Designing a minibinder against an ArsR family regulator

The target is an ArsR family transcriptional regulator from Nitrososphaerota, or possibly one domain of it.

Target sequence: MLLQANAVFERMQENILSDEITRLFKEKDFIELNECWLLINHRETMKRILRCYGDQVKREILTTVSETPMTISKIIEKTGFPTSTIYREVDELVADGLLFRSGYSKSAKKTAVKLMALIQNMKVEIDGNHISVLVKTNNAYNDVFGI

The starting binder has 79 residues in three helices: SEKEIKKIVEEQSKLLTKIAQMYVSTGSIDEELLEEIVEHFAEFIEFMEENGKDNTKIGKKIQRIYKFLKRNLEELQAN

A model of the two together, with the target as the first chain:
């Protein structure tokens, strides 16, 4: 029988504000060069990525969760930054779309989400006034969603 | 007809893939929403099995996403 998933999609559109970083991997926002590498051709997306990777704390968080999904408490343990700093920086990275959900774990009385970096590798070229950004999406993401 | 089935599979697979991508990119945990999403994937997989589309490229992709989402739901529900 036909599925009514349209209703789920519309509810998600209504209940979840449009996430500009979710557009990062839409056809309009990049040119796919091969299976693994995307050329970012949307200026605001490019600026968001560069801003996040230019920040040392954000970059350390992203590197820490590039190979292994981790809860926030584990990220604090691994990075050594203050708890309040990690909570704030992770919230910003999620809002910017550079972290994604990849599992859950039980922790005390609460279930905690595990997070991974969306981008595995990045190349930036600056030639005069022209900037190009190439990103390689995380293999864990690609294994699920396929490119 | 076979043409109609192909169109349904293509359109539904795009829709469910987008839904799953949106879910993993949100900052909130919503067990009820994830349960609903997983059920839609299961129903679509059953539809594809009934119509001989489960071993196609699309069918294998949907099953891969389903397994990921199902595992996440089981982890979220674990005691």
């Amino acid at each position: 029988m036909l599925l009514q998933a349209n209703a789920v999609f519309e509810r998600m559109q209504e209940n979840i504000l449009s996430d500009e970083i979710t557009r990062l991997f839409k056809e309009k926002d990049f040119i796919e060069l091969n299976e693994c590498w995307l050329l970012i051709n949307h200026r605001e997306t490019m600026k968001r990525i560069l801003r996040c990777y230019g920040d040392q704390v954000k970059r350390e968080i992203l590197t820490t969760v590039s190979e292994t999904p981790m809860t926030i408490s584990k990220i604090i343990e691994k990075t050594g930054f203050p708890t309040s700093t990690i909570y704030r920086e992770v919230d910003e990275l999620v809002a910017d779309g550079l972290l994604f959900r990849s599992g859950y774990s039980k922790s005390a009385k609460k279930t905690a989400v595990k997070l991974m970096a969306l981008i595995q590798n990045m190349k930036v070229e600056i030639d005069g006034n022209h900037i190009s950004v190439l990103v390689k999406t995380n293999n864990a993401y690609n294994d699920v969603f396929g490119i | 007809s076979e043409k109609e089935i192909k169109k349904i599979v293509e359109e539904q697979s795009k829709l469910l893939t987008k839904i799953a991508q949106m879910y993993v990119s949100t900052g909130s945990i919503d067990e009820e929403l994830l349960e609903e999403i997983v059920e839609h994937f299961a129903e679509f997989i059953e539809f594809m099995e009934e119509n001989g589309k489960d071993n196609t490229k699309i069918g294998k992709k949907i099953q891969r996403i389903y397994k990921f989402l199902k595992r996440n739901l089981e982890e979220l529900q674990a005691n």

The site on the target includes an N-terminal helix bearing Ala5, Val8, Phe9 and Met12, a strand containing Phe100 through Tyr104, and a hydrophobic patch at Val144 and Phe145. Every structure and effect on binding described here comes from computation, not experiment. Each mutant is built on and compared with the incumbent, the best design so far.

1. What happens with phenylalanine in place of the binder's Ile8 and tyrosine in place of Phe68? Predicted affinity is lower. Phe8 rests against target Leu2, and Tyr68 trades packing on target Ser102 for a hydrogen bond to the Arg101 backbone. Contacts lost elsewhere, with target Val8 and Ile16, may outweigh these gains.

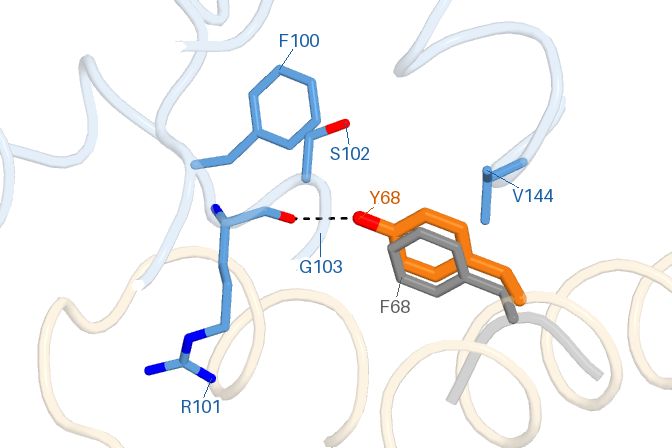
Tyrosine in place of Phe68 near target Arg101, Ser102 and Val144, with the old side chain gray, the new one orange and the target blue. Here and below, any dashes link polar atoms that lie close in one sampled model; the text goes by what most predictions agree on, which may be fewer bonds.

2. How does the binder fare with alanine in place of Ser25 and phenylalanine in place of Leu33? The pair is predicted to be tolerated, and the incumbent stays. The larger ring reaches target Arg11 as well as Met12, to no evident benefit, while position 25 remains peripheral.

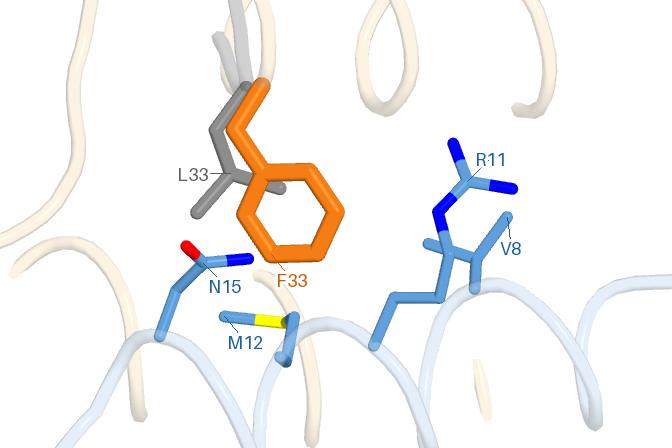
Phenylalanine in place of Leu33, beside target Arg11 and Met12.

3. What about isoleucine in place of Gln12 and proline in place of Leu76? Predicted affinity is far lower, and the binder cannot be placed reliably. Gln12 only grazes the target, whereas Leu76 lies against its Tyr104 and Thr111. Proline may disrupt the third helix, though neither mutation is tested alone.

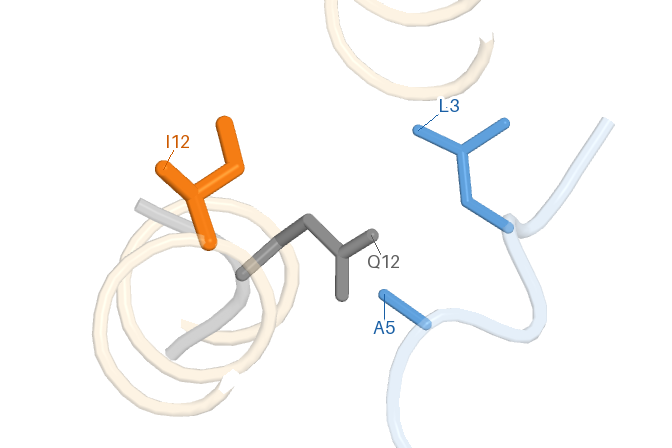
Isoleucine in place of Gln12, overlaid on the earlier pose near target Leu3 and Ala5.

4. What follows from serine in place of Lys18 and leucine in place of Gly27? This is predicted to be advantageous, and the mutant becomes the incumbent. Ser18 keeps the contact with target Phe9. Leu27 gives a binder loop a hydrophobic side chain against target Val94 and Leu115, a plausible source of the gain.

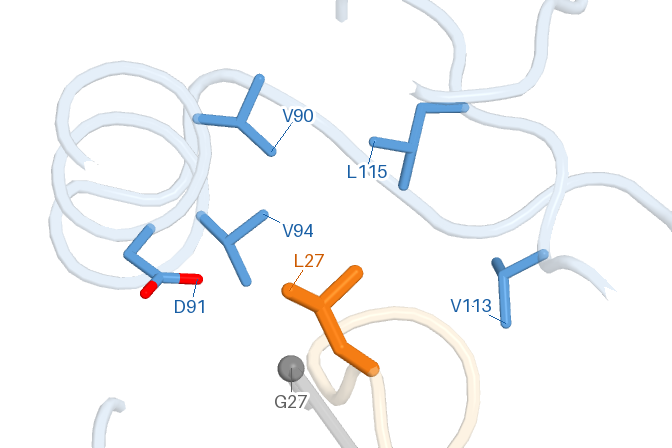
Leucine in place of Gly27, with target Val94, Val113 and Leu115.

5. How do tryptophans in place of Ile19 and Tyr23 fare alongside aspartate in place of Asn79? Together they are predicted to be damaging. Asp79 forms a salt bridge with target Lys106, but Trp23 lacks tyrosine's hydrogen bond to target Tyr104. Binder positions 15, 18 and 19 all lose target Phe9, suggesting that Trp19 is too bulky.

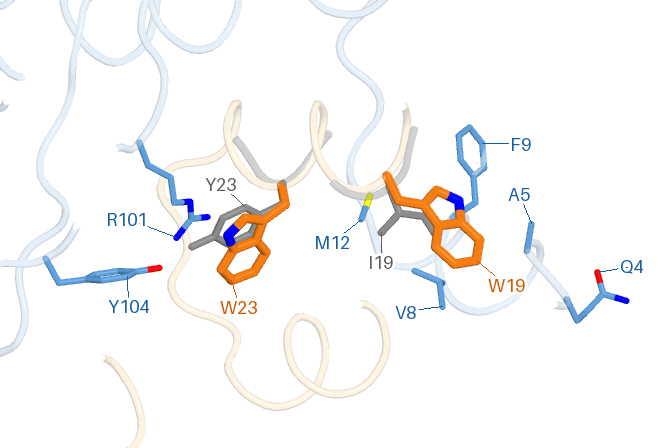
Tryptophans in place of Ile19 and Tyr23, with target Phe9, Met12, Arg101 and Tyr104.

6. What comes of valine in place of Met22 and leucine in place of Lys61? The mutant has lower predicted affinity. Leu61 meets target Phe145, but the shorter Val22 gives up target Phe9 for Ile21. Binder Leu15 also loses its contacts, so the fit along the target's N-terminal helix may loosen.

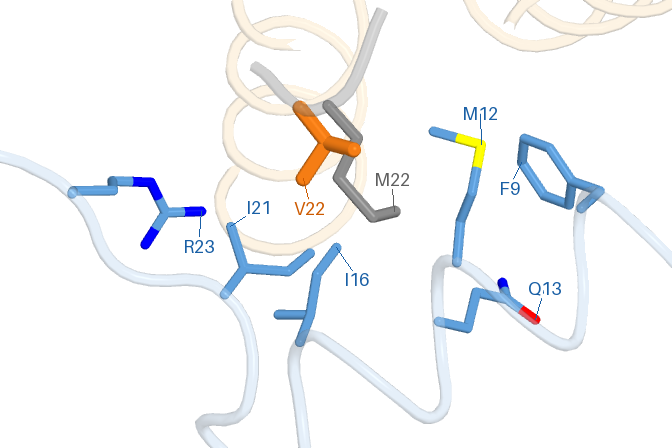
Valine in place of Met22, among target Phe9, Met12, Ile16 and Ile21.

7. And glutamine in place of Val24, with glycine in place of Asn79? These are predicted to be severely damaging. Val24 sits against target Phe100 and Phe145 and pairs its backbone with that of Arg101. Gln24 still bonds to Arg101, but loses that pairing and the Phe100 contact. With position 79 hardly engaged, a polar group among aromatic rings is the likelier cause.

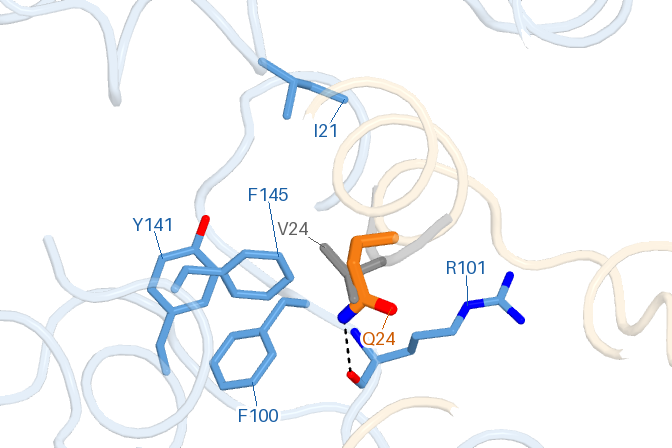
Glutamine in place of Val24, near target Phe100, Arg101 and Phe145.

8. What is the effect of aspartate in place of Leu15 and valine in place of Leu34? Predicted affinity is about unchanged, and neither is kept. Position 34 stays marginal, while Asp15 gives up packing on target Ala5, Asn6 and Phe9. The contacts do not explain why this costs so little.

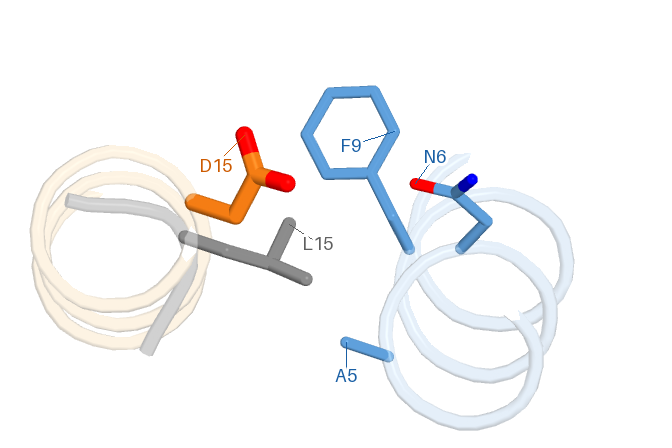
Aspartate in place of Leu15, with target Ala5, Asn6 and Phe9.

9. What about glutamines in place of His40 and Glu43, plus tryptophan in place of Leu76? Predicted affinity is higher, and all three carry forward. Gln40 adds hydrogen bonds to target Gln4 and the Ala5 backbone, while position 43 shifts from target Leu3 to Met1. Trp76 spans target Tyr104 and Thr111, though a backbone bond to Lys106 goes. Both the new bonds and the broad ring could contribute.

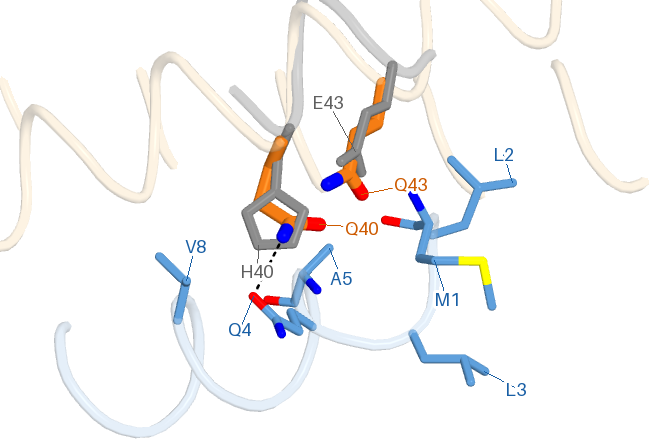
Glutamines in place of His40 and Glu43, near target Met1, Gln4 and Ala5.

10. How does the binder respond to glutamate in place of Ile29 and lysine in place of Glu31? The combination is predicted to be damaging. In the incumbent, Ile29 touches target Met12, and Glu31 forms a salt bridge with target Arg101 and a hydrogen bond to Tyr104. Neither replacement holds a lasting contact, perhaps because glutamate suits methionine poorly and arginine repels lysine.

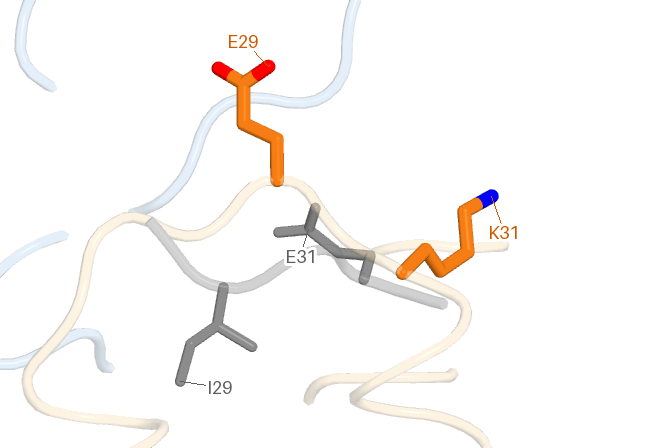
Glutamate in place of Ile29 and lysine in place of Glu31, with the old binder overlaid on the new pose.

11. What if isoleucine stands in place of Val24 and leucine returns in place of Trp76? Lower predicted affinity results. Ile24 keeps valine's contacts and adds target Tyr141, while Leu76 loses target Thr111 and regains the Lys106 bond. Binder Glu31 also loses its salt bridge. This hints that tryptophan helps, although crowding by Ile24 is possible too.

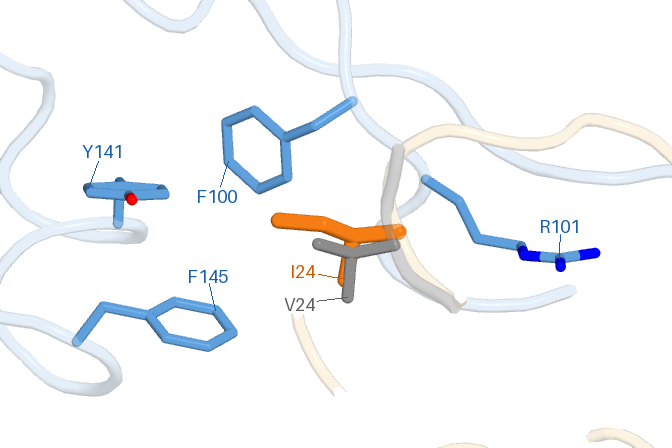
Isoleucine in place of Val24, among target Phe100, Tyr141 and Phe145.

12. What do methionines in place of Ile19 and Phe44 do? They are predicted to be advantageous, and both join the incumbent. Met19 touches the same target residues as isoleucine, Val8, Phe9 and Met12, while Met44 largely withdraws from target Leu2. A flexible chain may fit better, and hydrogen bonds appearing elsewhere, to target Glu20 and the Phe145 backbone, may help.

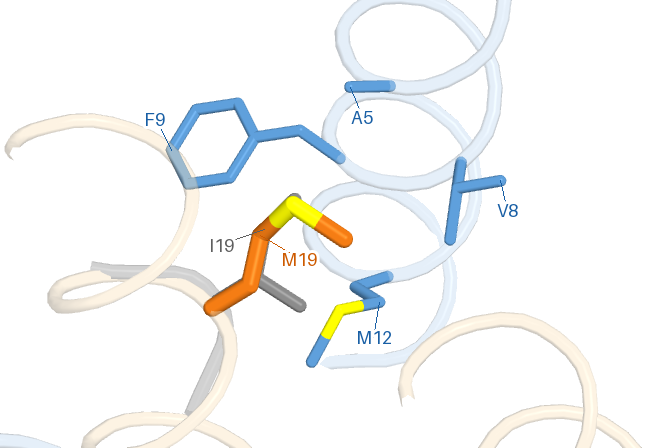
Methionine in place of Ile19, beside target Val8, Phe9 and Met12.

13. How about arginine in place of Gln12 and histidine in place of Ile65? Predicted affinity is much lower. Arg12 adds contact with target Ala5, but His65 retains only Phe145 of the target's Val144 and Phe145 pair. The more polar ring probably suits this hydrophobic patch less well.

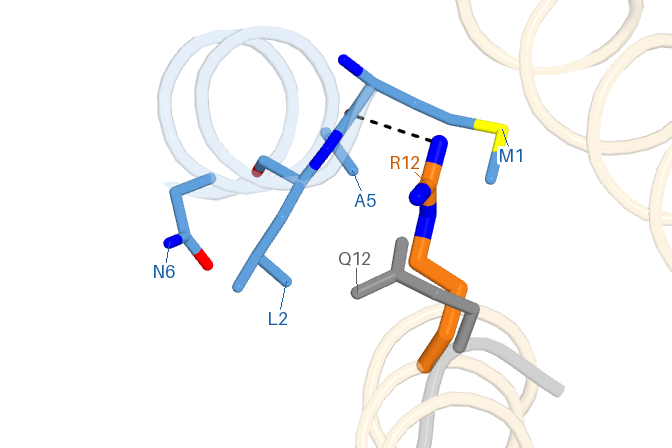
Arginine in place of Gln12, near target Leu2 and Ala5.

14. What results from histidine in place of Ile29 and tryptophan in place of Glu75? The pair is predicted to be strongly damaging. His29 loses isoleucine's packing on target Met12 and Ile16. Trp75 still lies against target Tyr104 but lacks glutamate's hydrogen bond to its backbone. Either loss could matter.

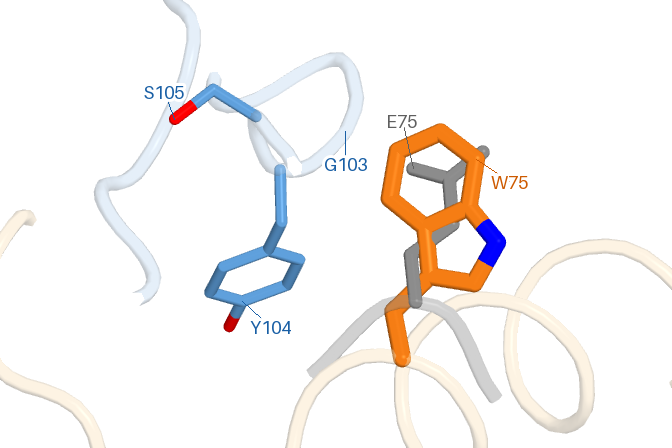
Tryptophan in place of Glu75, alongside target Gly103, Tyr104 and Ser105.

15. And valine in place of Leu15, with leucine in place of Glu75? Here predicted affinity is far lower. Val15 only skims target Asn6 and Phe9, and leucine's side chain cannot hydrogen bond to the target's Tyr104 backbone. Since an earlier mutant sheds the position 15 contacts at little cost, suspicion falls more on position 75.

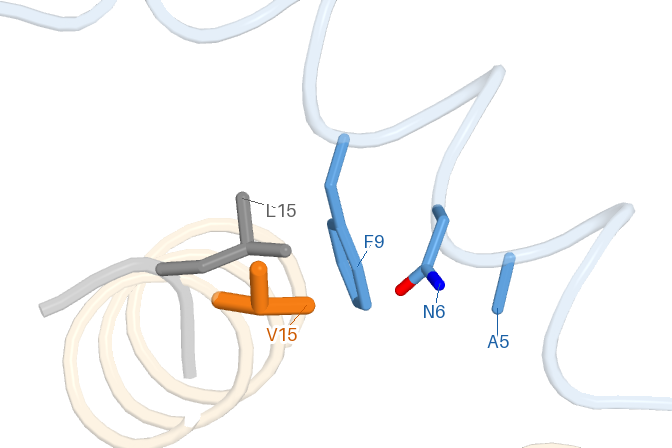
Valine in place of Leu15, with target Ala5, Asn6 and Phe9.

16. What happens with arginine in place of Gln21 and lysine in place of Arg64? These mutations are predicted to be damaging. Arg21 loses target Arg23 but gains a bond to the Phe145 backbone. Lys64 drops the hydrogen bonds to the backbone of target Asp143 and Val144, which arginine's forked tip may bridge more easily.

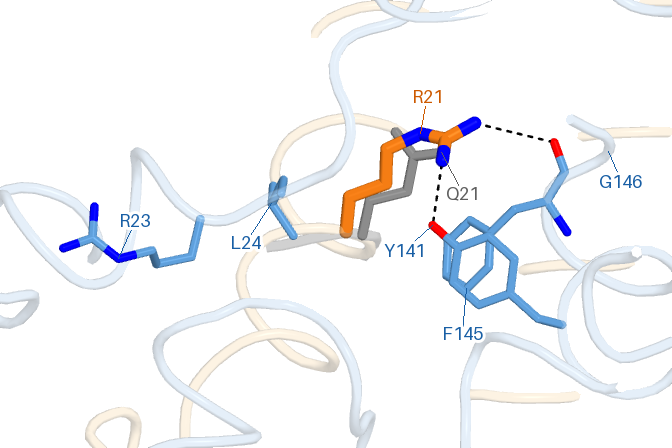
Arginine in place of Gln21, near target Arg23, Tyr141 and Phe145.

17. How does asparagine in place of Leu15 combine with phenylalanine in place of Leu33? The mutant's predicted affinity is much lower. Neither new residue keeps a stable contact, so leucine's packing on target Ala5, Asn6 and Phe9 disappears, and binder Met22 loses Phe9 too. Asp15 and Phe33 each appear in earlier tolerated mutants, so the cost may depend on this pairing or on the changed incumbent.

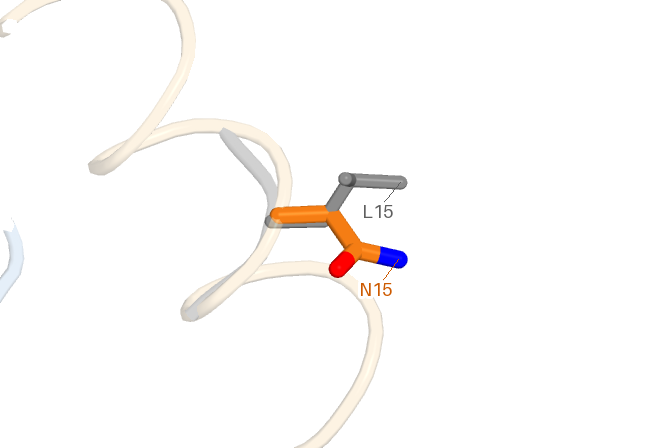
Asparagine in place of Leu15, with the old binder overlaid on the new pose.

The best design is mutant 12, with far higher predicted affinity than the start. It carries Ser18, Met19, Leu27, Gln40, Gln43, Met44 and Trp76.

Final sequence: SEKEIKKIVEEQSKLLTSMAQMYVSTLSIDEELLEEIVEQFAQMIEFMEENGKDNTKIGKKIQRIYKFLKRNLEEWQAN

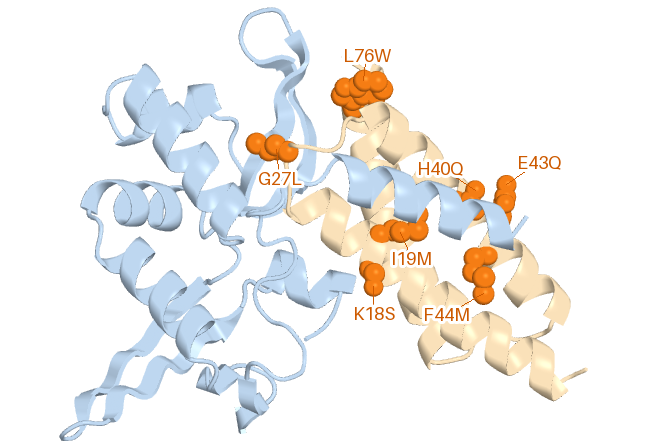
The final complex, with the target pale blue, the binder pale orange and side chains that differ from the start as orange spheres.

Because the mutations come in groups, preferences at single positions remain inferences. The predictions favor hydrophobic binder side chains across the site: Met19, Met22 and Ile29 around target Met12, Leu27 against target Val94, compact Val24 by target Phe100 and Phe145, Ile65 and Phe68 on target Val144, and broad Trp76 over target Tyr104 and Thr111. They also favor well-placed polar partners: binder Gln40 for the target's Ala5 backbone, Glu31 for its Arg101, Glu75 for its Tyr104 backbone, and Arg64 for its backbone at Asp143 and Val144.

In the binder, the predictions disfavor polar replacements at 24, 29 and 65, tryptophans at 19 and 23, a shorter chain at 22, lysine at 31 or 64, hydrophobic residues at 75 and proline at 76. Leucine is the safer choice at 15, although its importance appears to depend on the surrounding design.